# An antibody Fv against a DUF370 domain-containing protein

Our target is a DUF370 domain-containing protein from Syntrophomonadaceae: MYMHLGDDYTVFLNEVIAIVNIDGLIDRSVKDIIDLAQAEKKLCRIGEKGKEKSLIITEQYVYLSPISSLTLFKRGHSFLGGGLLV

Our starting antibody Fv is: VH: QVQLVQSGAEVKKPGASVKVSCKASGYNFDDRSINWVRQAPGQGLEWMGWIHPENGITNYAQKVQGRVTMTADTSTSTAYMDLRSLRSDDTAVYYCARLPDPYSDNEDYRTAVWGQGTTVTVSS VL: DIVMTQTPLSLSVTPGQPASISCKSSQSLLDDDGLTWLYWYLQKPGQPPQLLIYEVSNRASGVPDRFSGSGSGTDFTLKISRVEAEDVGIYYCMQRLIGIKTFGQGTKVEIK

We call the heavy chain HC and the light chain LC, and number each sequentially. Residues without either label belong to the target. Every structure here, and every effect on binding, is computed rather than measured.

## The site

The Fv sits across several strands and their connecting loops. Both chains meet the acidic pair Asp7 and Asp8. The HC also reaches Tyr9 and the stretch from Leu43 to Glu48, while the LC touches Tyr2, His4 and Arg75.

Each trial modifies the baseline, our best design so far.

## Around Glu48, Asp7 and Arg75

In trial 1 we change HC asparagine 106 to lysine and LC glycine 99 to arginine. Predicted affinity falls. HC Asn106 hydrogen-bonds to Glu48, but the lysine only grazes it, despite their opposite charges. LC Arg99 gains a hydrogen bond to the Thr10 backbone and rests against Phe12. Meanwhile HC Asp31 loses its salt bridge to Arg45 and its backbone bond to Gly47, which may outweigh those gains.

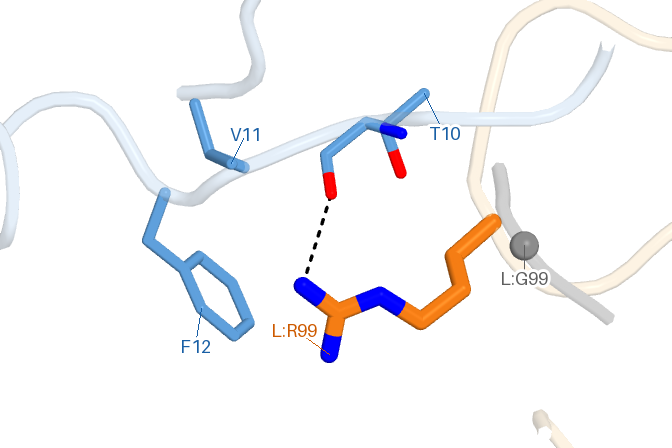
LC glycine 99 to arginine near Thr10 and Phe12, with the old side chain gray, the new one orange and target residues blue. Throughout, dashed lines are the polar contacts of just the one model drawn; a bond that most other predictions lack is treated as absent in the text.

Trial 2 takes HC aspartate 101 to histidine, and predicted affinity falls steeply. The histidine keeps the hydrogen bond to the Asp7 backbone and adds contact with Gly6, Ile46 and Gly47. But HC Asp31 again loses its hold on Arg45 and Gly47, so the ring may be displacing a more valuable interaction.

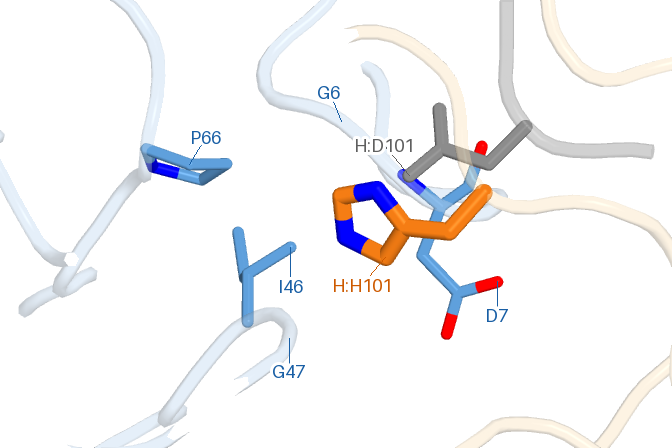
HC aspartate 101 to histidine, with Gly6, Asp7, Ile46 and Gly47.

Trial 3 pairs HC asparagine 106 to leucine with LC aspartate 33 to glycine. Down goes the predicted affinity. Leucine still lies against Glu48 but cannot hydrogen-bond to it, and glycine gives up the salt bridge to Arg75. HC Asp105 also loses its bridge to Lys51. Any of these losses could contribute.

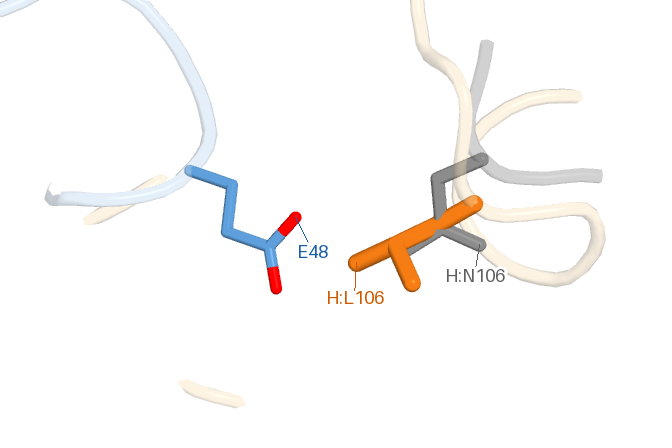
HC asparagine 106 to leucine, beside Glu48.

With HC tyrosine 109 to proline and LC aspartate 31 to leucine, in trial 4, predicted affinity falls. The tyrosine leans on Glu48, whereas proline makes no lasting contact. The LC position trades a glancing touch on His4 for one on Arg75. HC Asp101 also leaves Asp7, perhaps because proline reshapes CDR-H3, though we cannot separate the substitutions.

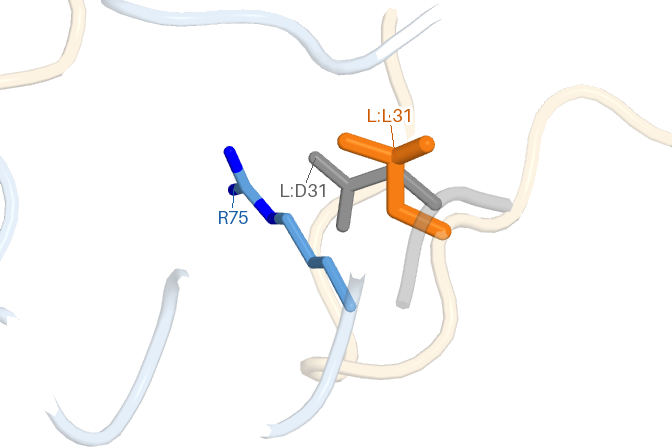
LC aspartate 31 to leucine near Arg75, with the old binder laid onto the new pose.

## CDR-H2 and CDR-H1

Trial 5 changes HC isoleucine 57 to arginine. Predicted affinity rises, and this becomes our baseline. Isoleucine touches Tyr9, Cys44 and Tyr61; arginine keeps Cys44 and Tyr61. Nearby, HC His52 moves its hydrogen bond from the Arg45 backbone to Asp7, and HC Glu54 swaps its Arg45 salt bridge for a backbone bond. Arginine can lie along aromatic rings while keeping its charge in water, which may suit this spot, but the contacts offer no clear explanation.

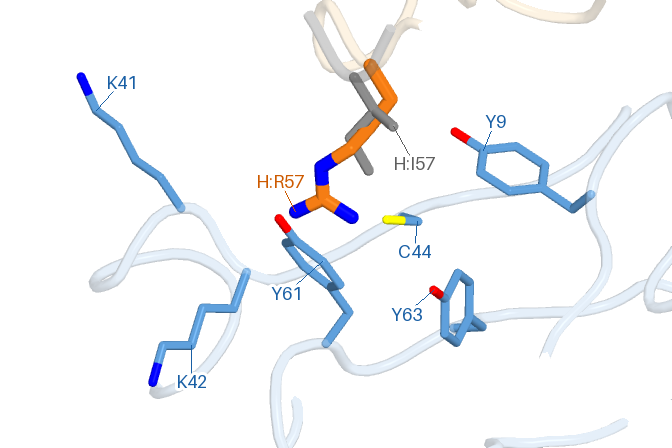
HC isoleucine 57 to arginine, with Tyr9, Cys44, Tyr61 and Tyr63.

In trial 6, HC aspartate 31 to serine brings a large fall in predicted affinity. The aspartate pairs with Arg45, bonds backbone to backbone with Gly47, and rests against Gly47 and Glu48. Serine retains only the packing on Gly47. HC Glu54 regains its bridge to Arg45, apparently without compensating.

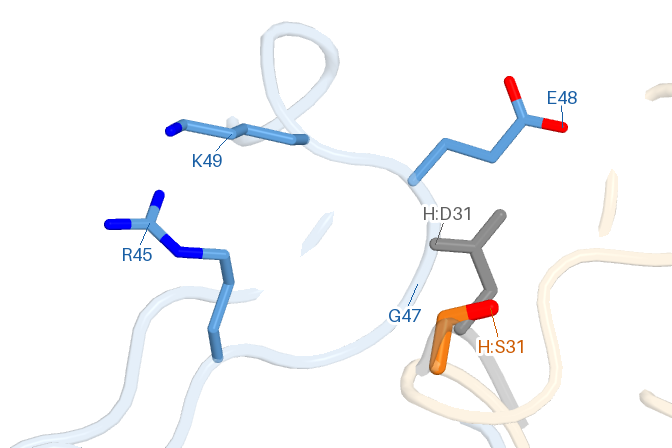
HC aspartate 31 to serine, with Arg45, Gly47 and Glu48.

Trial 7 is HC histidine 52 to lysine, and predicted affinity falls. Both residues touch Tyr9, and the hydrogen bond to Asp7 becomes a salt bridge. That sounds attractive, so the contacts alone don't account for the result. Perhaps a flexible, charged chain costs more to bury here than a compact ring.

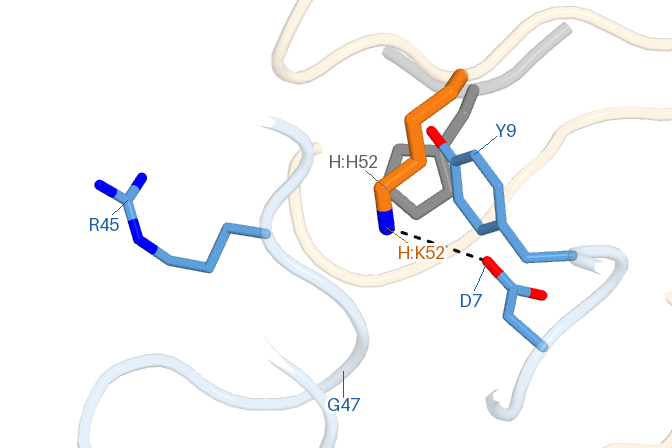
HC histidine 52 to lysine, with Asp7 and Tyr9.

For trial 8 we take HC aspartate 31 to threonine. Predicted affinity falls sharply. Threonine merely brushes Asp7, Gly47 and Glu48. Like serine, it loses the Arg45 bridge and the Gly47 backbone bond, suggesting that the carboxylate helps seat the loop in a way a hydroxyl cannot.

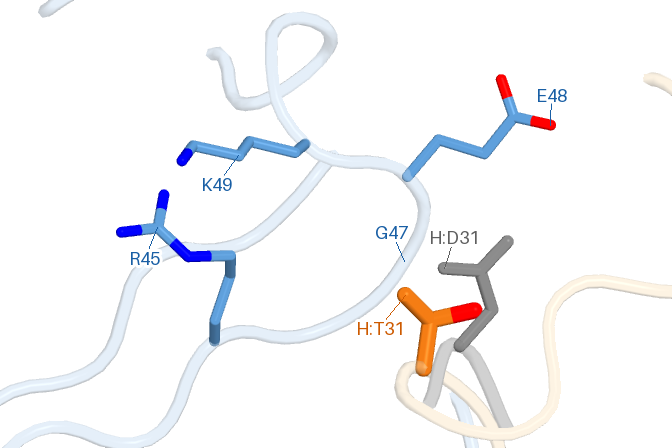
HC aspartate 31 to threonine, with Arg45, Gly47 and Glu48.

## Charged patches across the site

Trial 9 combines HC asparagine 35 to glutamate with HC aspartate 105 to glutamate. The result is a large fall in predicted affinity. HC Glu105 moves clear of Glu48 and bridges to Lys53 instead of Lys51. At HC 35, a hydrogen bond to Asp8 gives way to neighbouring negative charges. That repulsion is the likelier cause, though it is not tested alone.

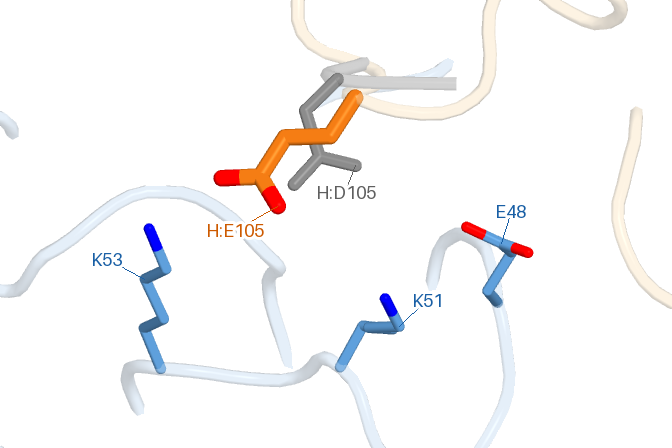
HC aspartate 105 to glutamate, with Glu48, Lys51 and Lys53.

Predicted affinity also falls with HC asparagine 106 to aspartate, in trial 10. The shape hardly changes, but a hydrogen-bond donor becomes a negative charge beside Glu48, and HC Tyr109 loses contact there too. Lysine, leucine and aspartate all forfeit the hydrogen bond, consistent with a preference for the amide in this setting.

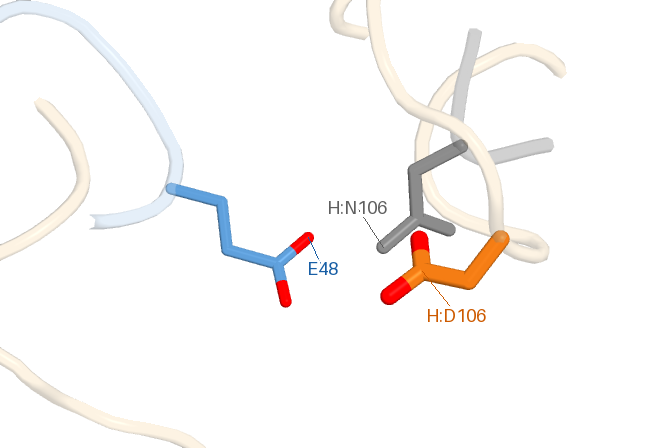
HC asparagine 106 to aspartate, beside Glu48.

Trial 11 turns LC aspartate 32 to leucine, and predicted affinity holds about steady. The aspartate only skims Met1 and Arg75, while leucine settles against Arg75. This edge position seems tolerant, and we keep the baseline.

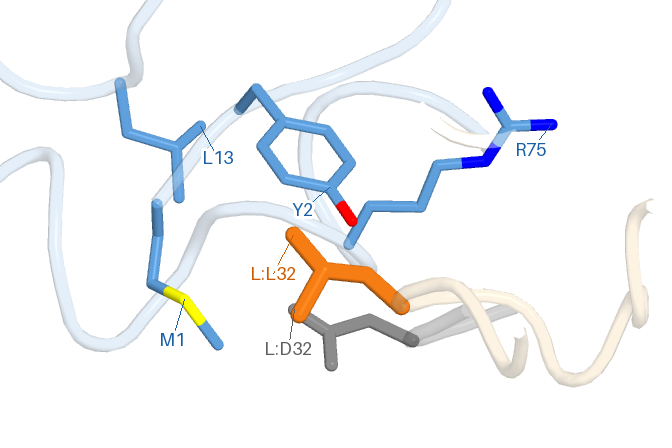
LC aspartate 32 to leucine, with Met1 and Arg75.

In trial 12 we change HC aspartate 101 to arginine and LC lysine 101 to arginine. Predicted affinity is essentially unchanged, so neither is kept. The pose shifts: HC Arg101 leaves Asp7 for Gly47 and Glu48, where HC Asp31 loses packing. LC Arg101 bridges to Asp7 as well as Asp8. Gains and losses may be cancelling.

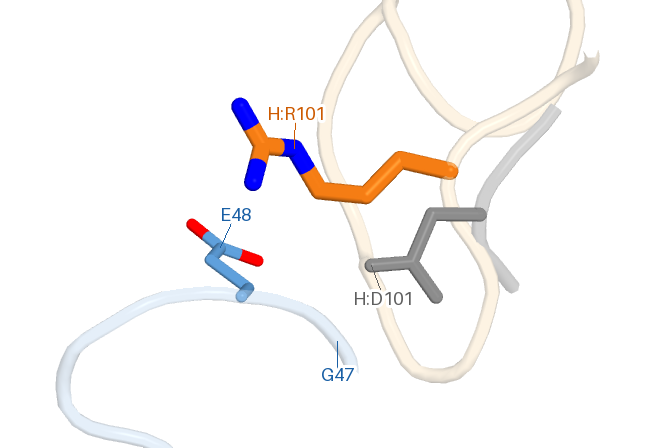
HC aspartate 101 to arginine near Gly47 and Glu48, with the old binder laid onto the new pose.

## From Arg45 to Asp7 and Asp8

Trial 13 joins HC glutamate 54 to asparagine with HC aspartate 105 to glutamate. Predicted affinity rises, and both enter the baseline. HC Asn54 preserves the packing and backbone bond at Arg45 without needing a charge. HC Glu105 again escapes Glu48 and trades Lys51 for Lys53. HC Asp30 gains a hydrogen bond to Arg45, and HC Arg57 settles against Tyr9 and Tyr63. Less crowding of negative charge may help, but the credit belongs to the pair.

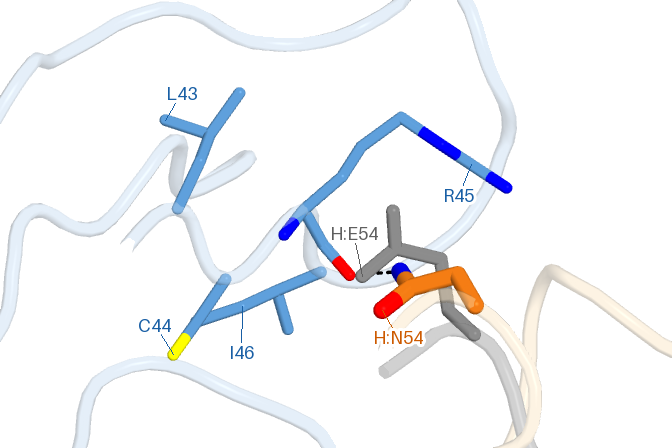
HC glutamate 54 to asparagine, with Cys44 and Arg45.

When trial 14 takes HC aspartate 101 to asparagine, predicted affinity falls. The bond to the Asp7 backbone survives, but the packing there goes, as does HC Tyr109's contact with Glu48. Aspartate may help shape CDR-H3, although trial 12 shows that a rearranged interface can manage without it.

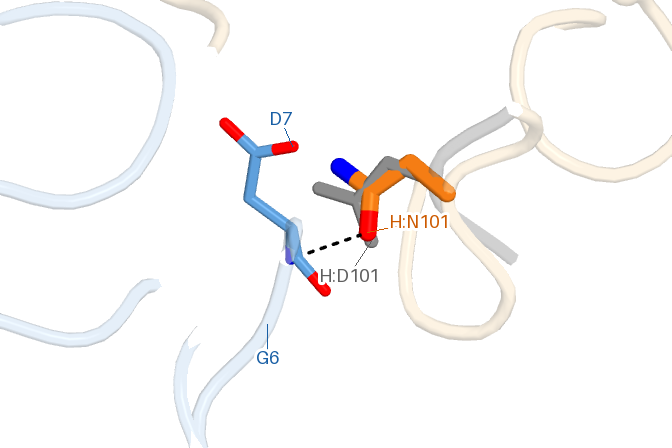
HC aspartate 101 to asparagine, with Gly6 and Asp7.

Trial 15, LC arginine 96 to asparagine, leaves predicted affinity about level, and the baseline stands. The salt bridge to Asp8 becomes a hydrogen bond. HC Ser33 and HC Asn35 lose their bonds to Asp8, while HC His52 gains contact with Asp7. This network appears able to rearrange at little cost.

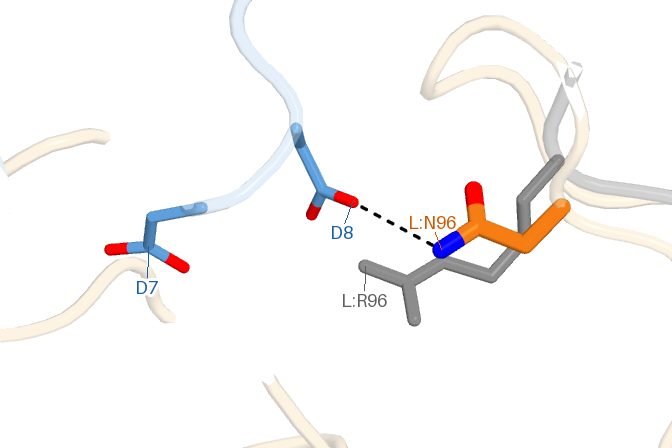
LC arginine 96 to asparagine, with Asp7 and Asp8.

## The whole interface

The best design comes from trial 13 and carries HC Asn54, HC Arg57 and HC Glu105. Its predicted affinity is far above the start's, and its interface is modelled with confidence.

Its sequence is: VH: QVQLVQSGAEVKKPGASVKVSCKASGYNFDDRSINWVRQAPGQGLEWMGWIHPNNGRTNYAQKVQGRVTMTADTSTSTAYMDLRSLRSDDTAVYYCARLPDPYSENEDYRTAVWGQGTTVTVSS VL: DIVMTQTPLSLSVTPGQPASISCKSSQSLLDDDGLTWLYWYLQKPGQPPQLLIYEVSNRASGVPDRFSGSGSGTDFTLKISRVEAEDVGIYYCMQRLIGIKTFGQGTKVEIK

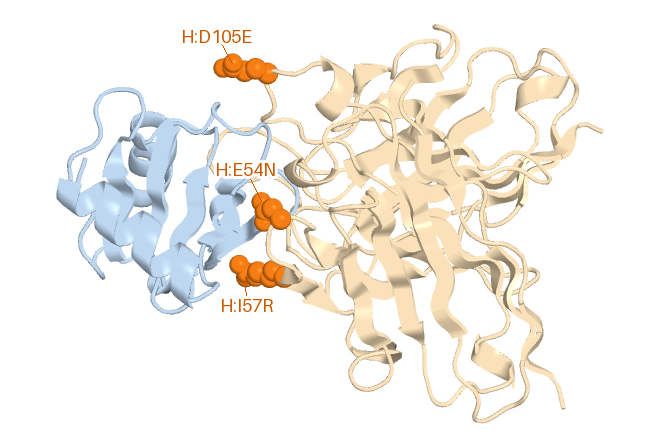
The final complex, with the target pale blue, the binder pale orange and side chains that differ from the start as orange spheres.

So what do the predictions favor? They want aspartate at HC 31, holding Arg45 and Gly47. Around Asp7 and Asp8 they favor hydrogen-bonding and basic partners, including HC Asn35, HC His52 and LC Lys101, with aspartate at HC 101 on the Asp7 backbone. They favor arginine at HC 57 against Tyr9, Tyr61 and Tyr63, and HC Asn54 together with HC Glu105.

On more tentative evidence, keep HC Tyr109 on Glu48 and LC Asp33 on Arg75. HC Asn106 also fares best among the variants tried, although its Glu48 bond is absent from the final model. LC 32 and LC 96 allow some freedom.

The predictions disfavor serine or threonine at HC 31, lysine at HC 52, histidine or asparagine at HC 101, and new negative charges directly against Asp8 or Glu48. Be especially wary of added contacts that loosen HC Asp31.